Side-chain substitutions in a minibinder for a DUF3768 protein

The target was a DUF3768 domain-containing protein from Alphaproteobacteria, and the sequence used may represent a single domain of it.

Target sequence: MSGRDENTRACNIQAENRAAQIAALNDAFRAGASSGTFAITQGVIALGRGAVVQIMERVQSFTAFYTDNDPYGERDFGAFEWLGQLIYWKIDYYDRQMWQGSPDPADPAVTTRVLTIMLASEY

The site combined an exposed strand with an adjoining helical surface. A minibinder of 74 residues served as the first lead.

Starting binder sequence: MRRMSLAEVLDELAEDLRANGVKVKAIYVFSPDDTLLVEVDPPDDEDAVRIAERVVPRFREYWGFRLEVRRRRR

In silico complex, binder last:
């Protein structure tokens, strides 16, 4: 067996560990346990009375992650139907000034998380 | 009067803005600063900004949040 195969396996384990760290931070943020920025778009706002309450509850309780829709295991995106509307939510990672992407999404000290809830048509 | 959750506050704000004819591009919540920011659509619609500024102060005491209306995108 070549050393290259062992290095590839070690790199895969490191990537999985980092994704798990990021996913745990994303779960905590989505559940309201950590600080960040939350955004609700025009399409969701327009759905009418009670929509924001119900949709936010669905986002907070979302667990339907599979390899198909979460291939990197970061749990940073999801989709569900609400009364015939396809809703997307996603978490983006910015630096603390929100000028560009985070230098390290696994480090909350240098990361601002933004959770956006939107219609799929607005994505 | 019971305290409203953030989701309930956002739902009521969205409904009142719609009822007053304000087109909203997004509502942002900044934590831990507890600031809600309403972004009108288009962002330079001065009539929408003026109307939204009349609606937003009504909710200030309910929310414990600082509410702002964005005039221009930065």
């Amino acid at each position: 067996m070549s050393g290259r195969d062992e290095n590839t396996r070690a790199c895969n384990i490191q990537a999985e560990n980092r994704a798990a760290q990021i996913a745990a931070l994303n779960d905590a943020f989505r559940a309201g346990a950590s600080s960040g920025t939350f955004a609700i778009t025009q399409g969701v706002i327009a759905l009418g009375r009670g929509a924001v309450v119900q949709i936010m509850e669905r986002v907070q309780s979302f667990t339907a992650f599979y390899t198909d829709n979460d291939p990197y295991g970061e749990r940073d995106f999801g989709a569900f139907e609400w009364l015939g509307q396809l809703i997307y939510w996603k978490i983006d990672y910015y630096d603390r000034q929100m000028w560009q992407g985070s230098p390290d999404p696994a480090d909350p000290a240098v990361t601002t998380r933004v959770l956006t809830i939107m219609l799929a048509s607005e994505y | 009067m019971r305290r409203m959750s953030l989701a309930e506050v956002l739902d009521e704000l969205a409904e009142d803005l719609r009822a007053n004819g304000v087109k909203v591009k997004a509502i942002y919540v900044f934590s831990p600063d507890d600031t809600l920011l309403v972004e009108v659509d288009p962002p330079d619609d001065e009539d929408a900004v003026r109307i939204a500024e009349r609606v937003v102060p009504r909710f200030r005491e309910y929310w414990g949040f600082r509410l702002e209306v964005r005039r221009r995108r930065r």

All structures and effects on binding described here were predicted, not measured, and may be mistaken.

In the starting model, the binder's first strand paired through backbone hydrogen bonds with the target segment from Gly36 to Gln42. The binder's first helix lay across the target's nonpolar Phe38, Ile40, Ile45, Val52, Val53 and Met56, and beside a target loop bearing Arg49. Each design was made from the current lead, the best binder up to that point, and compared with it.

Design 1. The substitution V24I added a carbon to a binder loop residue that rested against target Ile45. This was expected to reduce affinity, and it was not kept. Ile24 still met Ile45, while binder Leu10 shifted from target Phe38 to Val52. The larger side chain found no new partner, which suggests that valine already filled the available space.

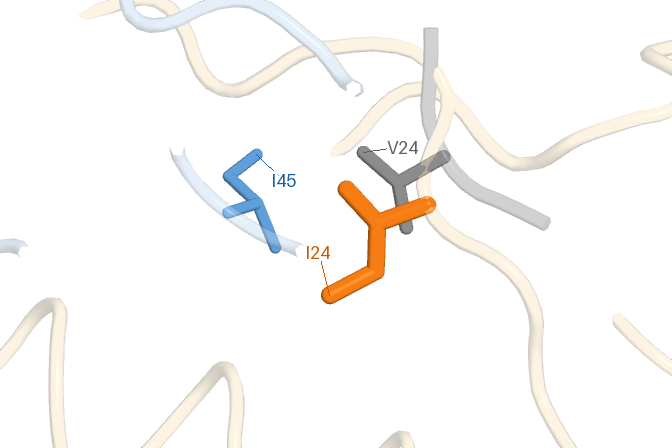
Substitution V24I beside target Ile45, with the old side chain in gray, the new one in orange and the target in blue. Throughout, dashed lines are the polar contacts of just the one model drawn; the text counts only contacts that most of the models share.

Design 2. A14Y and F30W enlarged two binder residues: helical Ala14, which touched target Ile45, and Phe30, which lay against target Thr37 from the first strand. The pair was expected to reduce affinity and was set aside. Tyr14 hydrogen-bonded to target Gln42 and met Ile45 and Ala46, while Trp30 kept Thr37 and reached target Met98 and Thr112. However, binder Ala7 and Leu10 both lost target Met56, and Leu10 also lost Phe38. The added bulk may have eased the helix off its nonpolar seat, although neither substitution could be blamed alone.

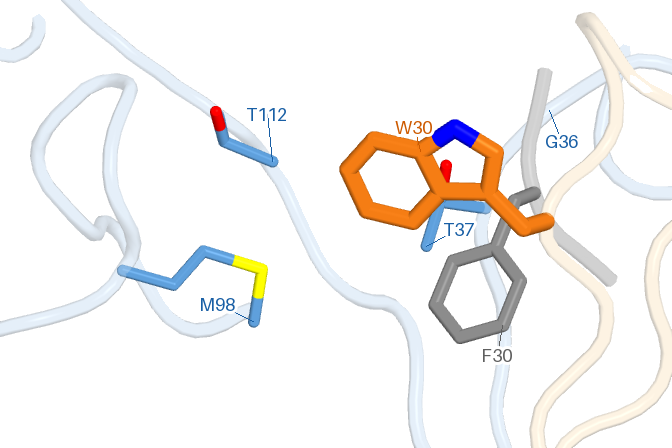
Substitution F30W with target Gly36, Thr37, Met98 and Thr112.

Design 3. In the binder's first helix, R18I replaced an arginine that donated a hydrogen bond to the backbone of target Ile45. Affinity was expected to stay about the same, so the current lead stood. Ile18 made nonpolar contact with Ile45, and the salt bridge from binder Glu12 to target Arg49 disappeared. The new packing may have roughly repaid the lost polar interactions.

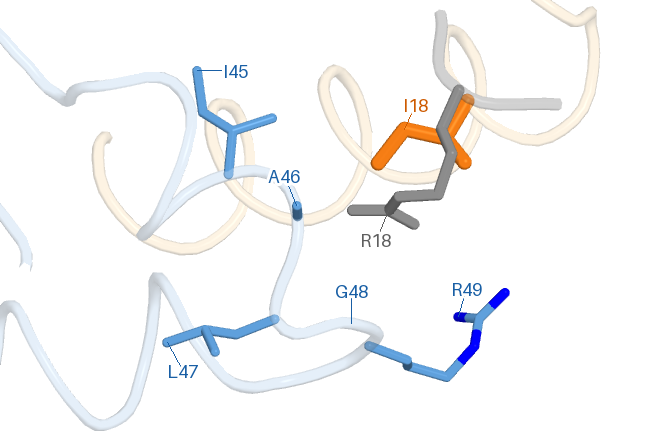
Substitution R18I beside the target segment from Ile45 to Arg49.

Design 4. V24E put a carboxylate in place of the binder valine that contacted target Ile45. It was expected to reduce affinity greatly and was discarded. Glu24 no longer lay against Ile45 and only grazed target Gln42. Farther away, binder Leu10 lost target Met56, and binder Asp11 lost both its hydrogen bond to the Val52 backbone and its contact with Val53. Charged groups are costly to bury against hydrocarbon, so glutamate probably unsettled the fit at a position suited to a compact nonpolar residue.

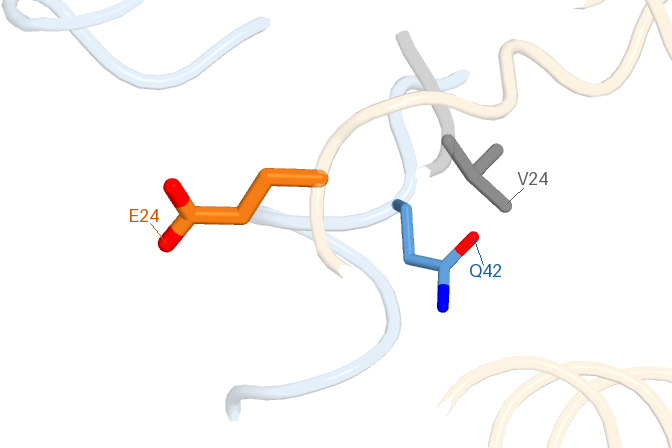
Substitution V24E near target Gln42, with the previous binder superimposed on the new pose.

Design 5. E8D shortened an acidic side chain in the binder's first helix that only brushed target Val53. Reduced affinity was expected, and Glu8 was retained. Asp8 was similarly marginal to the interface, and the hydrogen bond from binder Asp41 to target Gln42 was lost. The local contacts offered no explanation, though aspartate's lower helix propensity may have contributed.

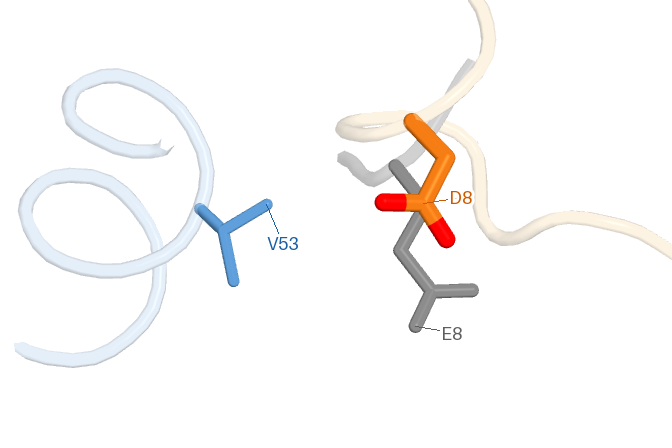
Substitution E8D near target Val53.

Design 6. V56L altered a valine in the binder's second helix that had no persistent contact with the target. The substitution was expected to leave affinity essentially unchanged and was not adopted. Leu56 also stayed clear of the target, consistent with a conservative exchange outside the interface.

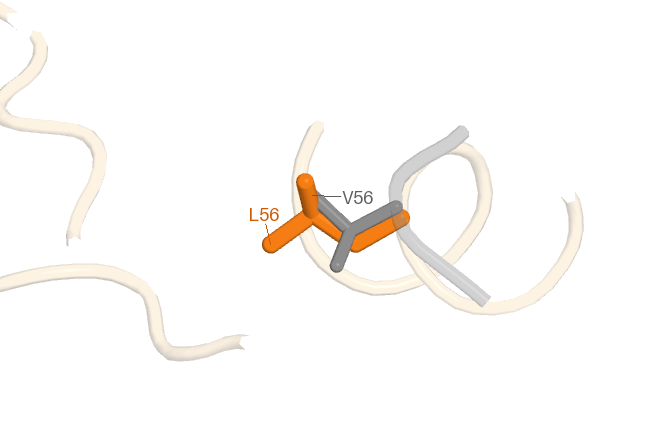
Substitution V56L, with no target residue near enough to be shown.

Design 7. A7W placed an indole in the binder's first helix, where alanine had touched target Val53 and Met56. It was expected to enhance affinity, and this design became the current lead. Trp7 kept both partners and extended to target Phe38 and Val52. Binder Leu10 exchanged Phe38 and Met56 for Val52, and binder Val29 lost its packing against Phe38. Meanwhile, binder Val24 gained a backbone hydrogen bond to target Gln42, and binder Tyr28 reached Thr37. The broad ring probably covered a nonpolar patch that a methyl group had left partly open.

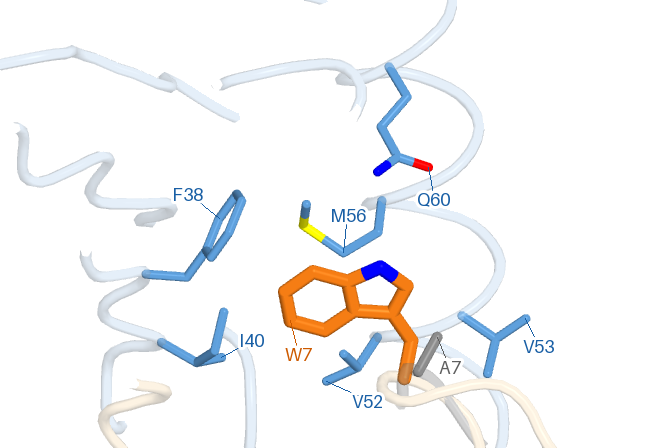
Substitution A7W among target Phe38, Ile40, Val52, Val53, Met56 and Gln60.

Design 8. S31H and P57A were introduced together. Binder Ser31 paired through its backbone with target Gly36, whereas Pro57, in the binder's second helix, had no lasting target contact. The combination was expected to enhance affinity, and both substitutions joined Trp7 in the current lead. His31 preserved the pairing, lay against target Gly32 and hydrogen-bonded to its backbone, while Ala57 remained outside the interface. Histidine may have extended the binding surface, and removing proline may have steadied the helix, but their contributions could not be separated.

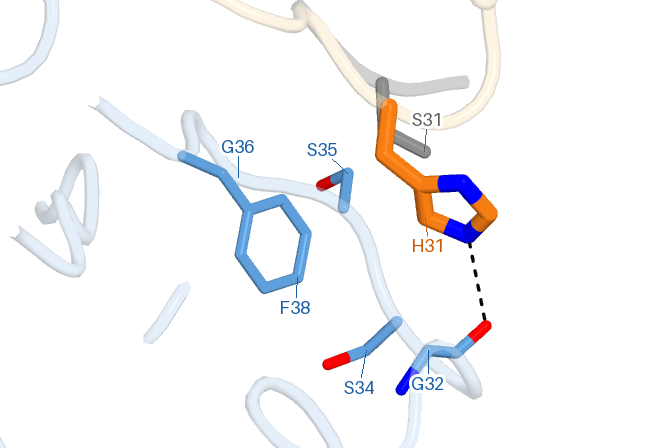
Substitution S31H with target Gly32, Ser34, Ser35, Gly36 and Phe38.

Design 9. K25E reversed the charge of a binder strand residue whose backbone was hydrogen-bonded to that of target Gln42. The reversal was expected to reduce affinity and was dropped. Glu25 made the same bond, so the contacts did not explain the result. Lysine may have mattered through longer-range electrostatics or through the binder's own structure.

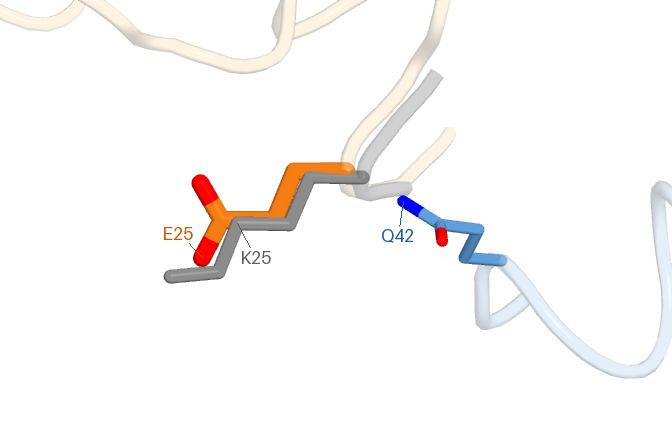
Substitution K25E beside target Gln42.

Design 10. E15G removed a side chain in the binder's first helix that leaned on target Arg49, and V49I enlarged a valine in its second helix, off the interface. Little change in affinity was expected, and neither was kept. Gly15 scarcely reached Arg49, but binder Asp11 now packed against that arginine instead of target Gly50 and Val52. This rearrangement may have offset the loss.

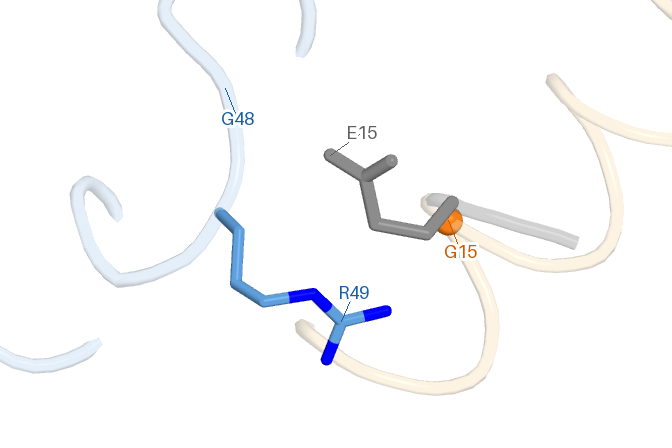
Substitution E15G near target Gly48 and Arg49.

Design 11. E12R replaced the binder glutamate that formed a salt bridge with target Arg49, while K23M changed a binder loop lysine with no regular target partner. Together they were expected to have little effect on affinity, leaving the current lead in place. Arg12 sat near the like charge of Arg49, and Met23 just skimmed target Gln42. The salt bridge apparently contributed little, as is common for ion pairs exposed to water.

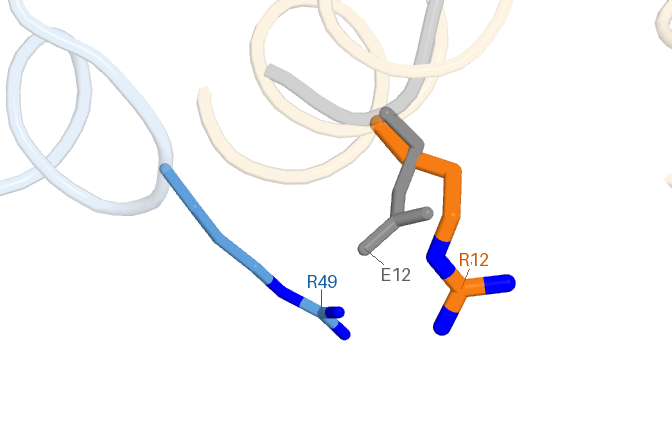
Substitution E12R beside target Arg49.

Design 12. E12K changed the same partner of target Arg49, this time with D41N, at a binder loop aspartate that hydrogen-bonded to target Gln42. Expected affinity was about level with that of the current lead, which was retained. Lys12 made no sustained target contact. Asn41 kept the bond to Gln42, although binder Val24 lost its own. An amide can also hydrogen-bond to glutamine, so a charge at position 41 seemed unnecessary.

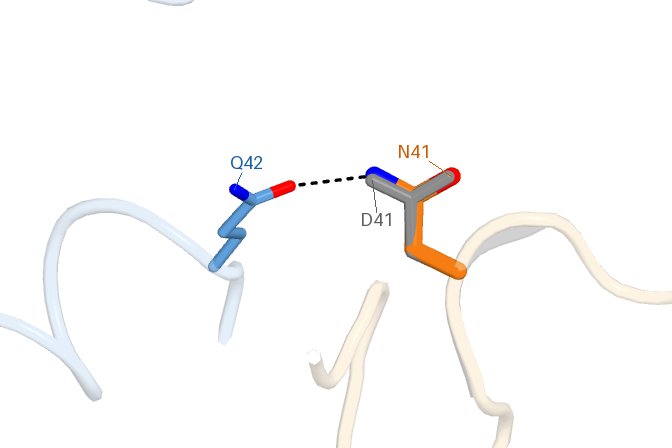
Substitution D41N beside target Gln42.

Design 13. A19E added a charge to the binder's first helix, at an alanine that did not engage the target. It was expected neither to enhance nor to reduce affinity appreciably, and it was not carried forward. Glu19 found no stable target partner either, presumably remaining in solvent.

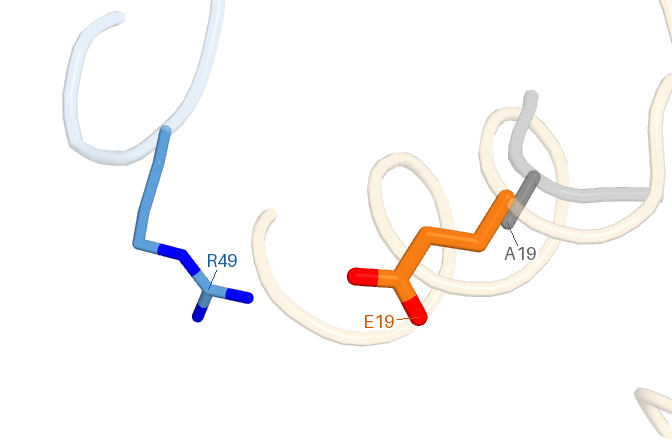
Substitution A19E with target Arg49.

Design 14. A26F and H31Y both fell in the binder's first strand. Ala26 had only slight contact with target Ile40 and Ile45, while His31 bonded to target Gly32 and Gly36. The pair was expected to leave affinity much as it was, and the current lead stood. Phe26 lay against target Ala39 and Thr41, and Tyr31 reproduced the histidine's interactions while adding target Ser34. These small or polar partners may have offered little reward for extra aromatic surface.

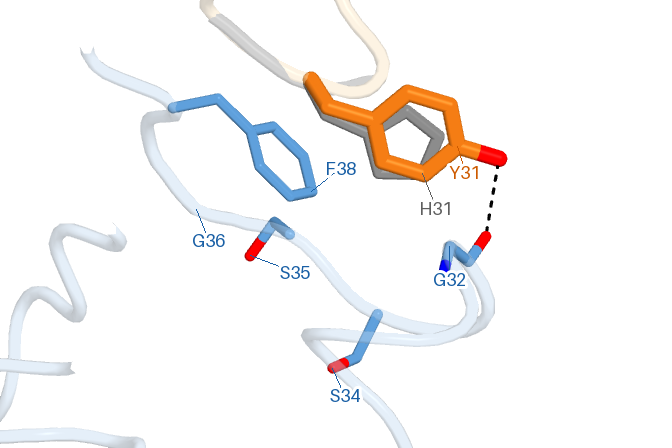
Substitution H31Y with target Gly32, Ser34, Ser35, Gly36 and Phe38.

Design 15. R3F exchanged an arginine near the binder's amino terminus, where it had no settled target contact. No appreciable shift in affinity was expected, so Arg3 stayed. Phe3 likewise failed to engage the target. Binder Arg18 lost its hydrogen bond to the target Ile45 backbone, again suggesting that this bond was dispensable.

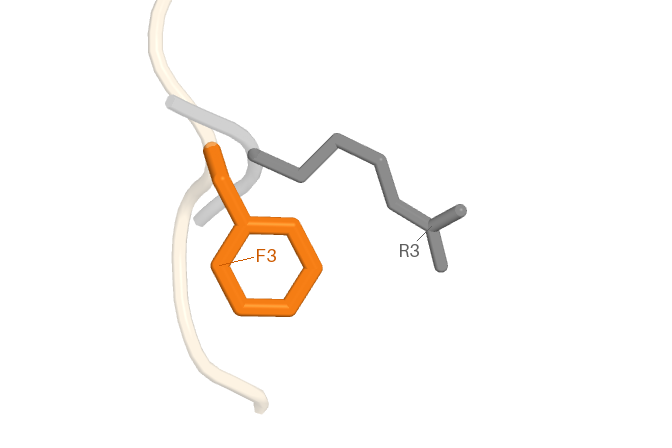
Substitution R3F, with no target residue close enough to appear.

Design 16. D34R reversed a charge in the binder's second strand, at an aspartate without consistent target contact. The substitution was expected to enhance affinity and entered the current lead. Arg34 had no consistent contact either, but binder His31 gained packing against target Phe38, and binder Asp11 shifted its packing from target Gly50 and Val52 to Arg49. The effect was probably indirect, perhaps conformational or electrostatic, and the contacts did not establish its cause.

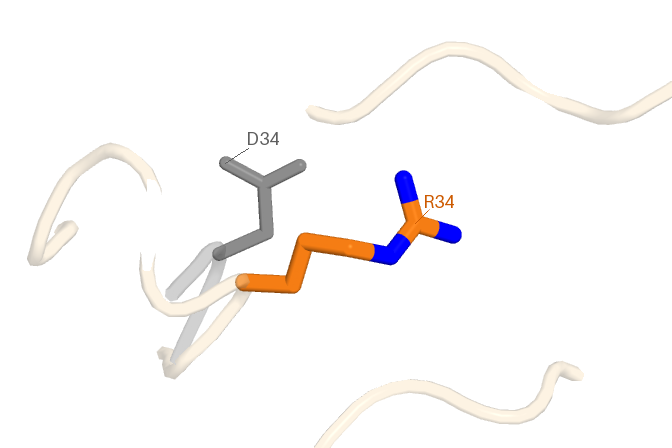
Substitution D34R, with no target residue within drawing range.

Design 17. K25S put a short, neutral side chain on the binder residue whose backbone paired with target Gln42. This was expected to reduce affinity, and lysine was retained. Ser25 preserved the pairing, but binder Val24 and Asp41 both lost their hydrogen bonds to Gln42. Since glutamate had also been unfavorable here, the loss of lysine's positive charge or long side chain was a plausible common cause.

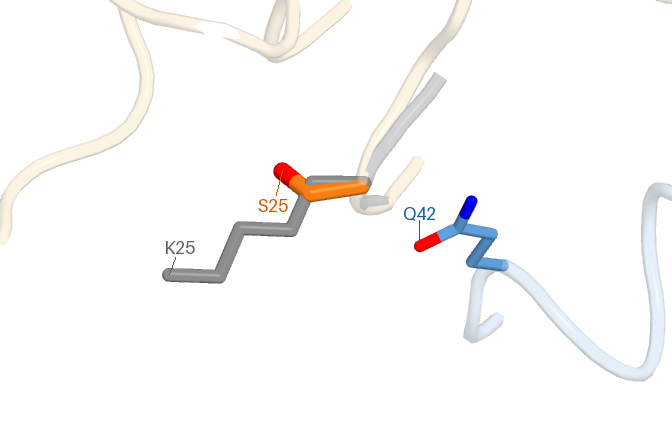
Substitution K25S beside target Gln42.

The best binder overall was design 16, which carried A7W, S31H, D34R and P57A. Together these substitutions were expected to enhance affinity greatly over the starting binder, and the interface was predicted with confidence.

Final binder sequence: MRRMSLWEVLDELAEDLRANGVKVKAIYVFHPDRTLLVEVDPPDDEDAVRIAERVVARFREYWGFRLEVRRRRR

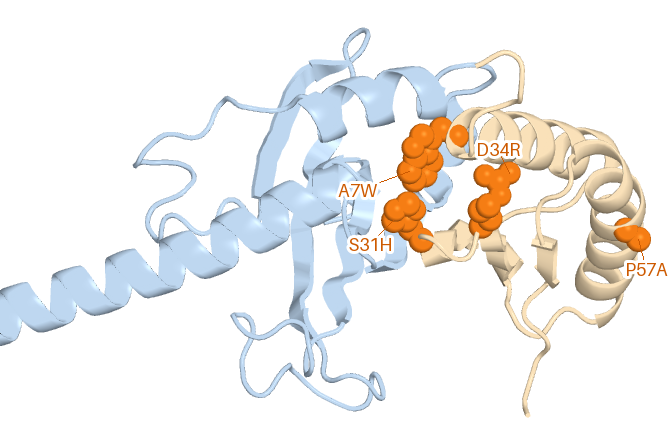
The whole final complex, with the target in pale blue, the binder in pale orange and the side chains that differ from the start as orange spheres.

The predictions favored a binder that paired a strand with the target and covered the neighboring nonpolar surface with a helix. The backbones of binder residues 25, 27, 29 and 31 carried the pairing with target Gln42, Ile40, Phe38 and Gly36. The clearest side-chain preferences were a large aromatic at position 7, over target Phe38, Ile40, Val52, Val53 and Met56, and a compact valine at 24, against Ile45. Lysine at 25, glutamate at 8 and arginine at 34 were also preferred, for less evident reasons. At 31, a ring able to hydrogen-bond reached target Gly32, although the predicted gain from histidine came only in company with Ala57.

The models disfavored extra bulk or negative charge at binder position 24, glutamate or serine at 25, aspartate at 8, and the joint enlargement of 14 and 30. The charged residues at 12, 15, 18 and 41 tolerated the replacements tried. Additional contacts did not by themselves raise predicted affinity, and added bulk was most clearly favored where it covered the target's nonpolar patch.